# Shaping a nanobody against a Hymenobacter NTF2 family protein

The target is a nuclear transport factor 2 (NTF2) family protein from Hymenobacter.

Target sequence: MEKEVVAVRDLIVQQAKHFLTEAGAFYPFGALLKTDGSLALIGIEDAEDVEPAKMVERLERQVWEQLAGGEALVGGIGVDLILRFSAETAPTDAVHIRLLAHYGYAIDYFITYRLAEDRLICDPLFDNEGTLTLE

The site spans several strands, with neighbouring helical and loop residues. It offers hydrophobic side chains, charged groups and backbone available for hydrogen bonding.

Starting nanobody: EVQLVESGGGLVQAGGFLRLSCELRGSTSSNYMDAWFRQAPGKEREFVAGMYRGRPIREFVKGRFTISRDNAKSTVYLQMSSLKPEDTAIYFCARIAVGYKGRVLNGTDYWGRGTQVTVSS

Computed backbone of the complex, before any changes:
């Protein structure tokens, strides 16, 4: 069970890092661990025509439908966010990962990051409780 | 028109407990995070805990502070336990605008006036 959640999380992390390295940003996307054991990425068609908030809503619905339908064990959504802690500080970039499982489990992860010259620099990933992971 | 009103601060002995409350008065319609920050004398304001899209987000006070929300009362709580003198600070609640990369960050951050927490040794 935790292995399945970690597998989907790591897929999202890997794919987000890929997009950030190549393009510096990414549209919301999803990932599934299917009941047959395969991993899949999911995206929104015509992403440039859809508001990011709507993409997230659609992806969450798709993930829940797959979980409820018994087609997936775990699903997740990766989102490229900007957070402001005050008007006086620069915004912080972060990858937000929301993971959902068929048995009702849910956890969020964040990775704050910055792009320096041509390099992606990621901070340690942390969960809902602020617990850092090795990844 | 938007107000964040903190309460629940005070003086407490080390090892003690406090629950801070933050009532949101007014409305916002942007993508946001409800959060608690703190500022000790001579230091920068630092993130303590947040609530984003129904789930808590915490910084390095794990196991001692818990954030929760009562949607019916439009109130966010910070339950503080095992308090240490190092936790002495002004605690602010905030509603922080959250943006999507590649889009203009819409909305403004809202801050309360703060509530003092003092932990004596």
């Amino acid at each position: 069970m935790e292995k399945e959640v970690v597998a989907v999380r790591d897929l999202i992390v890997q794919q987000a890092k890929h997009f950030l390295t190549e393009a510096g940003a990414f549209y919301p996307f999803g990932a599934l661990l299917k009941t047959d054991g395969s991993l899949a990425l999911i995206g929104i068609e015509d992403a440039e025509d859809v508001e990011p908030a709507k993409m997230v809503e659609r992806l969450e619905r798709q993930v829940w439908e797959q979980l409820a339908g018994g087609e997936a064990l775990v699903g997740g959504i990766g989102v490229d966010l900007i957070l402001r802690f005050s008007a006086e500080t620069a915004p912080t970039d972060a990858v937000h990962i929301r993971l959902l499982a068929h048995y009702g489990y849910a956890i969020d992860y964040f990775i704050t990051y910055r792009l320096a010259e041509d390099r992606l620099i990621c901070d340690p990933l942390f969960d809902n409780e602020g617990t850092l992971t090795l990844e | 028109e938007v107000q964040l009103v903190e309460s629940g601060g005070g003086l407490v002995q080390a090892g003690g407990f406090l629950r801070l409350s933050c009532e949101l008065r007014g409305s916002t319609s942007s993508n946001y995070m409800d959060a608690w920050f703190r500022q000790a004398p001579g230091k920068e304001r630092e993130f303590v805990a947040g609530m984003y899209r129904g789930r808590p987000i915490r910084e390095f006070v794990k196991g001692r502070f818990t954030i929760s929300r009562d949607n019916a009362k439009s109130t966010v709580y910070l339950q503080m336990s095992s308090l240490k003198p190092e936790d002495t600070a002004i605690y602010f609640c905030a509603r922080i605008a959250v943006g999507y990369k590649g889009r203009v960050l819409n909305g403004t951050d809202y801050w309360g006036r703060g509530t003092q927490v003092t932990v004596s040794s």

Numbering is sequential along each chain and follows no antibody scheme. The binder's CDR3 loop runs along target residues V79 to F85, while CDR2 lies near target H96, R98 and F110. Each step alters the template, meaning the best design so far. All structures and outcomes here are computed predictions, judged at the interface, rather than measurements.

## 1. R58H + K101Y

Binder R58 in CDR2 touches target E129. K101 in CDR3 forms a salt bridge with target D93 and hydrogen bonds with target G24, D80 and Y113. What does R58H + K101Y do?

Result: Computed binding goes down. H58 has no stable contact. Y101 touches target A25 and keeps the D80 backbone bond, but loses lysine's other polar links. That may explain the drop, though neither change is isolated.

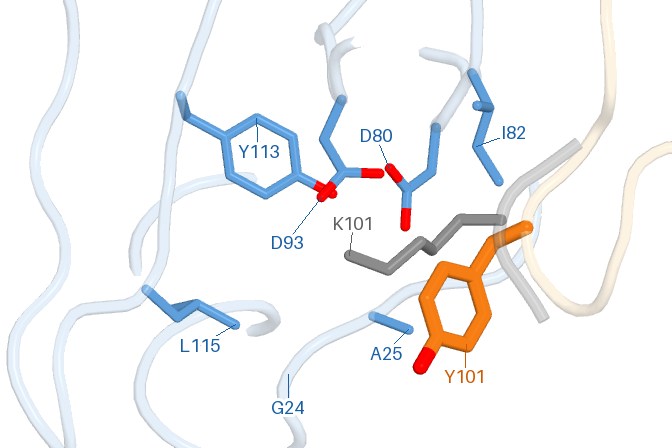
K101Y near target G24, D80, D93 and Y113, with the old side chain gray, the new one orange and target residues blue. Dashes in these pictures mark polar contacts in a single prediction; a bond that most other predictions lack is treated as absent in the text.

## 2. R58A + L105I

Binder R58 meets target E129, and L105 in CDR3 rests on target R84. How does R58A + L105I fare?

Result: The modelled interface improves, and this becomes the template. A58 touches target Y109 and forms a backbone hydrogen bond with target D108, while I105 adds contact with target I82. A small residue may let the backbones approach, but either change could supply the gain.

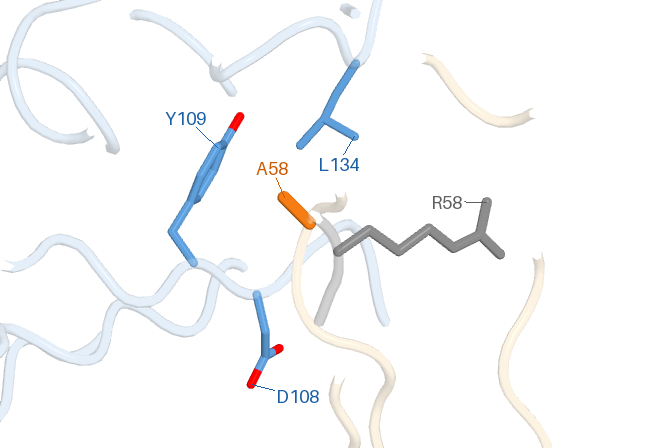
R58A near target D108 and Y109, with the old binder overlaid on the new pose.

## 3. R55K + G99N

Binder R55 in CDR2 lies against target R98, Y105 and D108. G99 in CDR3 bonds to the backbone of target I82. What follows from R55K + G99N?

Result: A large predicted loss, with no reliable placement of the binder. Lysine may pack differently, or asparagine may crowd the paired backbones, but there are no dependable contacts to judge by.

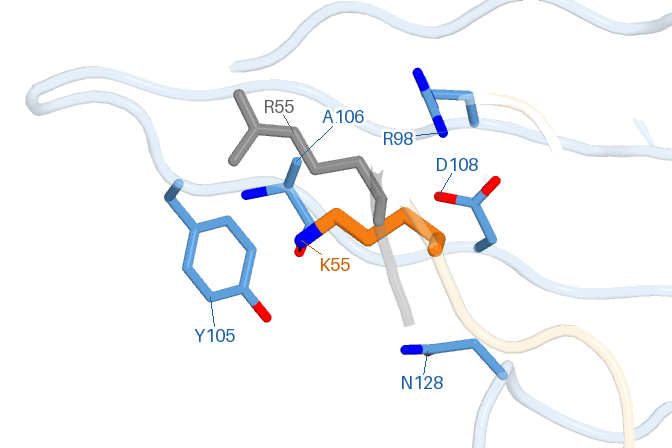
R55K beside target R98, Y105 and D108.

## 4. Y100F

Binder Y100 in CDR3 sits against target P52, A53, V79 and L81. Does removing its hydroxyl with Y100F matter?

Result: The change is predicted to weaken binding. F100 keeps those partners, but the binder shifts. Its M33 loses target L83 and F110, its Y52 also loses F110, and its E44 nears the like-charged target E88. The cost may lie in this rearrangement.

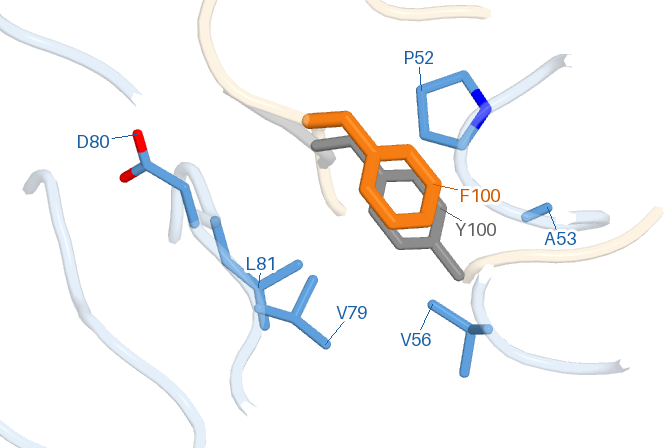
Y100F among target P52, A53, V79 and L81.

## 5. R53Y + A58W

Binder R53 in CDR2 forms a salt bridge with target E60 and a backbone hydrogen bond to target R98. A58 meets target D108 and Y109. What do two aromatics, R53Y + A58W, bring?

Result: Computed binding goes down sharply, and the binder's position becomes uncertain. Lost charge pairing and added bulk are both plausible causes.

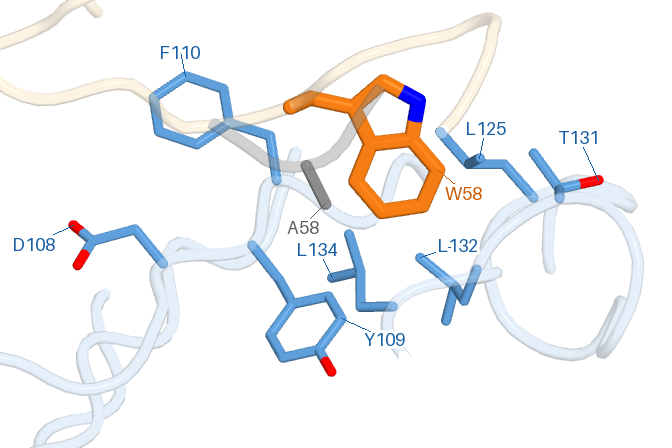
A58W near target D108, Y109 and F110, with the variant overlaid on the earlier pose.

## 6. R55K

Binder R55 contacts target R98, Y105 and D108. What does R55K, which keeps the positive charge, do alone?

Result: It is predicted to be strongly deleterious. K55 touches target D108 and bonds to the backbone of target A106, but the binder moves and its M33 loses target L83 and F110. Arginine's broad, flat end probably matters beyond its charge. This change could account for step 3, leaving G99N's effect unknown.

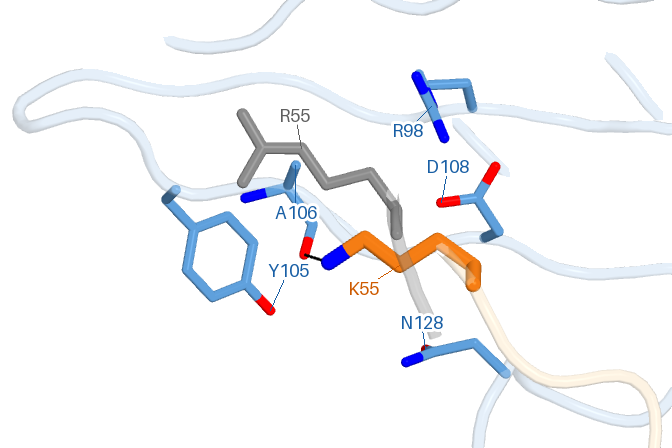
R55K with target R98, A106 and D108.

## 7. V98T

Binder V98 in CDR3 nestles against target L81 and L83. How does V98T, similar in shape but polar, compare?

Result: The modelled interface deteriorates greatly, and no trustworthy pose emerges. A hydroxyl facing two leucines probably gives up water without finding a hydrogen-bond partner.

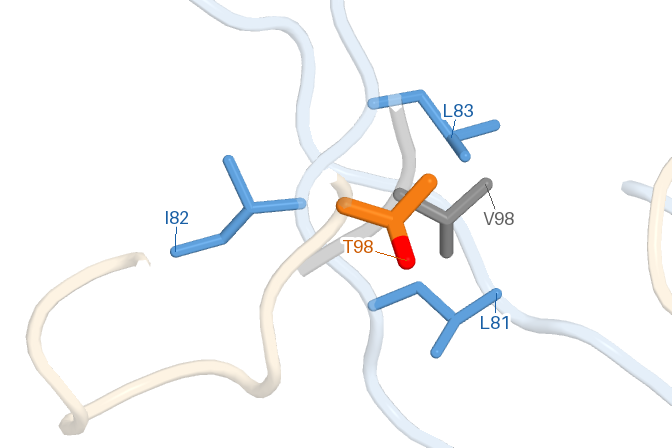
V98T beside target L81, I82 and L83.

## 8. D109S

Binder D109 in CDR3 only grazes target R84 and S86. What is the effect of D109S?

Result: A predicted gain, so D109S joins the template. S109 bonds to the backbone of target R84 and touches target F85. Binder A97 also gains a backbone bond to R84, although binder F60 loses target L125. A smaller, uncharged residue seems to let the loop settle closer.

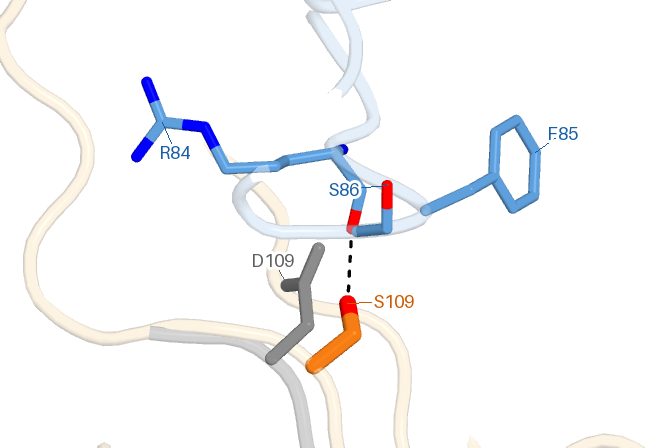
D109S next to target R84, F85 and S86.

## 9. Y100F + T108S

Binder Y100 contacts target P52, A53, V79 and L81, while T108 in CDR3 brushes target A87. What comes of Y100F + T108S?

Result: The pair is predicted to be neutral and is not kept. F100 retains its partners, S108 makes no lasting contact, and binder K101 gains packing against target D93. Set beside step 4, this suggests that the tyrosine hydroxyl's value depends on the surrounding sequence.

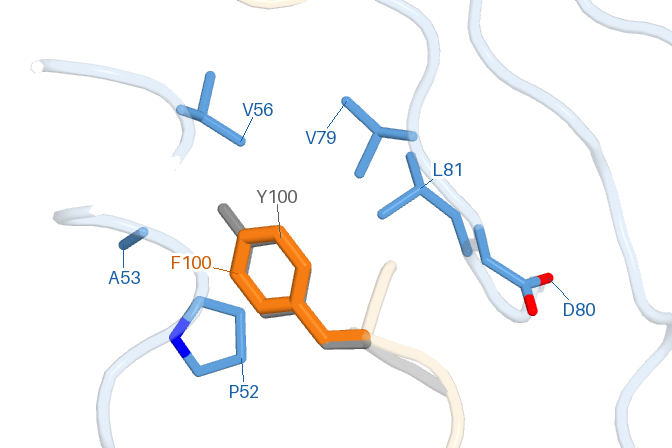
Y100F facing target P52, A53, V79 and L81.

## 10. I96W

Binder I96 in CDR3 leans on target F85. How does the larger ring system of I96W fare?

Result: Computed binding goes down steeply. W96 still touches target F85, but the binder's framework residue F37 no longer does. Tryptophan may disrupt the shared packing around that ring.

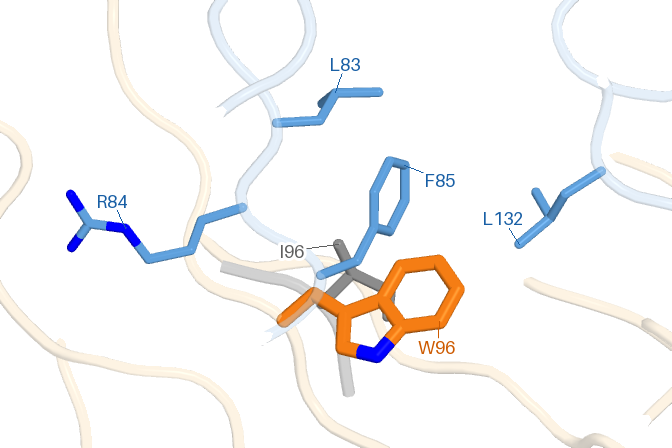
I96W near target L83, R84 and F85.

## 11. A97P

Binder A97 in CDR3 shares a backbone hydrogen bond with target R84. What happens when A97P restricts the loop's flexibility?

Result: Computed binding is about unchanged, and the template keeps alanine. P97 preserves the bond and packs against target R84, while binder S109 switches its hydrogen bond to the backbone of target F85. The loop's shape apparently accommodates proline.

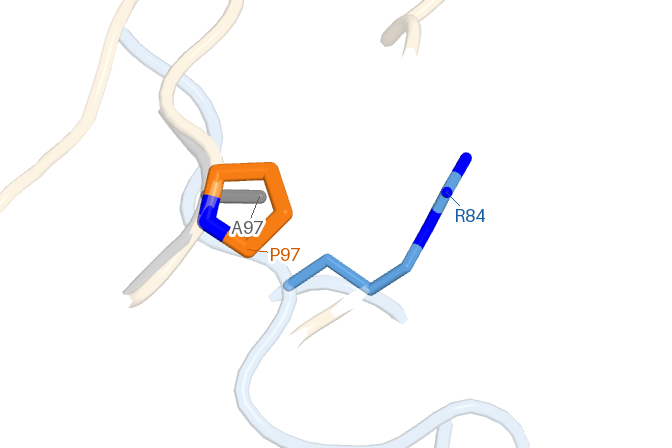
A97P beside target R84.

## 12. A58M + I105V

Binder A58 now touches target I107 and Y109 and bonds to target D108. I105 reaches target I82, R84 and P91. What does A58M + I105V do?

Result: The modelled interface deteriorates. M58 keeps alanine's contacts, V105 retains only target I82, and binder K101 also picks up I82. Either added bulk or lost reach could be responsible.

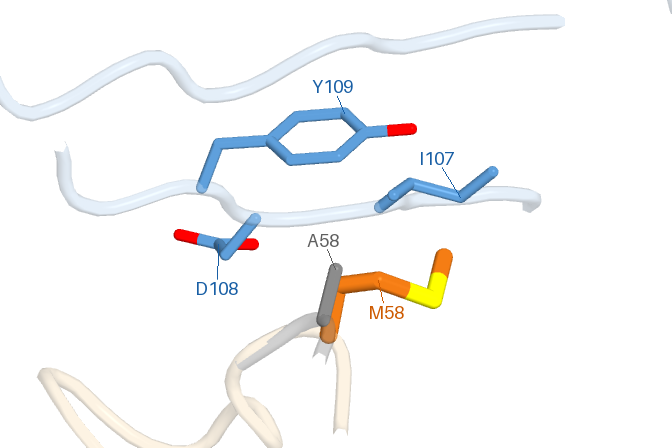
A58M against target I107, D108 and Y109.

## 13. S109M

Binder S109 bonds to the backbone of target R84 and touches target F85. How does the longer, nonpolar S109M compare?

Result: A predicted loss, despite broader contact. M109 lies along target R84 to A87, binder F37 and R45 reach target L134, and binder I57 reaches target F126. Serine's small size and hydrogen bond may be worth more than these additions.

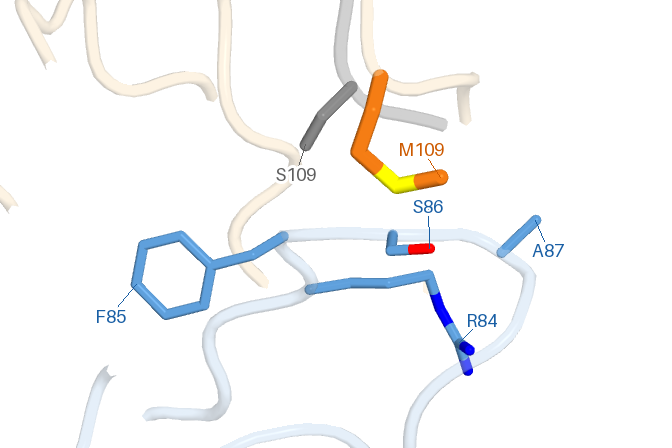
S109M alongside target R84, F85, S86 and A87.

## 14. I105V

Binder I105 rests on target I82, R84 and P91. What does I105V do alone?

Result: It is predicted to be neutral, and the template stays. V105 touches only target I82, which binder K101 again picks up. This points to A58M, alone or in combination, as the likely cost in step 12.

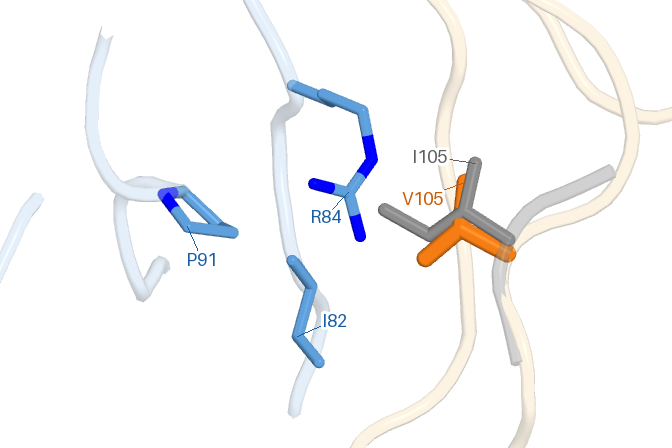
I105V near target I82, R84 and P91.

## 15. Y52L

Binder Y52 in CDR2 covers target L81, H96 and F110, with a backbone hydrogen bond to target R98. What follows from Y52L?

Result: The change is predicted to weaken binding greatly. L52 loses target L81 but keeps the rest, while neighbouring binder R53 loses its links to target E60 and R98. The ring probably both fills this surface and positions R53.

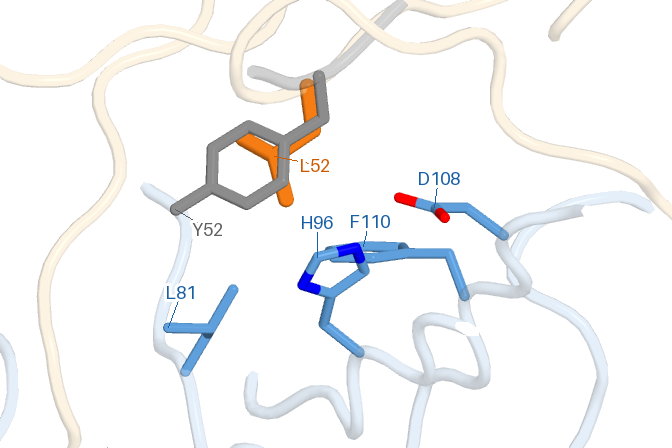
Y52L among target L81, H96 and F110.

## 16. R53Y + Y100V

Binder R53 links to target E60 and R98, and Y100 contacts target P52, A53, V79 and L81. How does R53Y + Y100V fare?

Result: A large predicted loss. Y53 merely rests on target R98, V100 loses target A53 and L81, and binder A58 loses target D108 and Y109. The missing salt bridge and reduced packing may both contribute, though neither change is isolated.

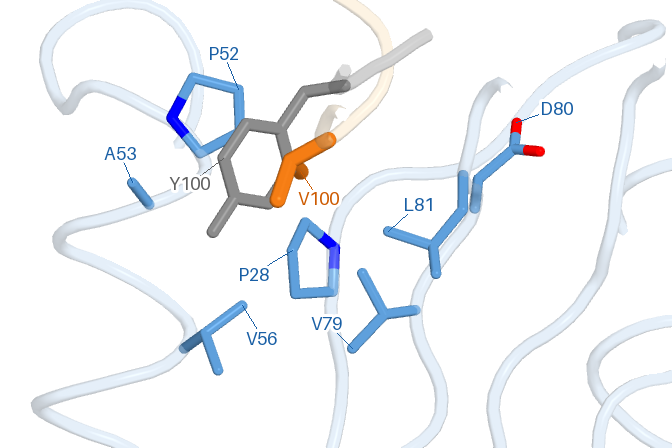
Y100V with target P52, A53, V79 and L81.

## What this target wants from a binder

The best design comes from step 8 and carries R58A + L105I + D109S, a large predicted gain over the start.

Final sequence: EVQLVESGGGLVQAGGFLRLSCELRGSTSSNYMDAWFRQAPGKEREFVAGMYRGRPIAEFVKGRFTISRDNAKSTVYLQMSSLKPEDTAIYFCARIAVGYKGRVINGTSYWGRGTQVTVSS

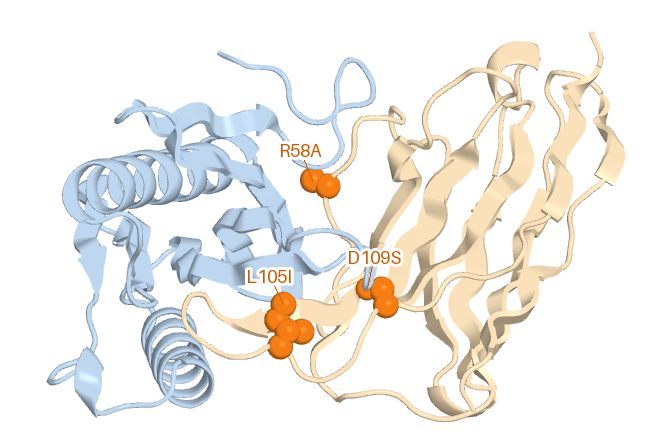
The final complex, with the target pale blue, the binder pale orange and the side chains of R58A, L105I and D109S as orange spheres.

The predictions favor a CDR3 whose backbone pairs with target D80, I82 and R84. Around that pairing, they prefer nonpolar binder V98 against target L81 and L83, an aromatic at position 100, moderately sized I96 against target F85, and a small hydrogen-bonding residue at 109. Proline at 97 and valine at 105 are tolerated.

In CDR2, they favor aromatic Y52, arginine at 55 and probably a small residue at 58. The salt bridges from binder R53 and K101 to target E60 and D93 appear worth keeping, though that evidence comes only from paired changes.

The predictions argue against polarity at binder position 98, tryptophan at 96, methionine at 109, leucine at 52 and lysine at 55. Even a conservative change can be costly here, and extra contacts need not improve computed binding.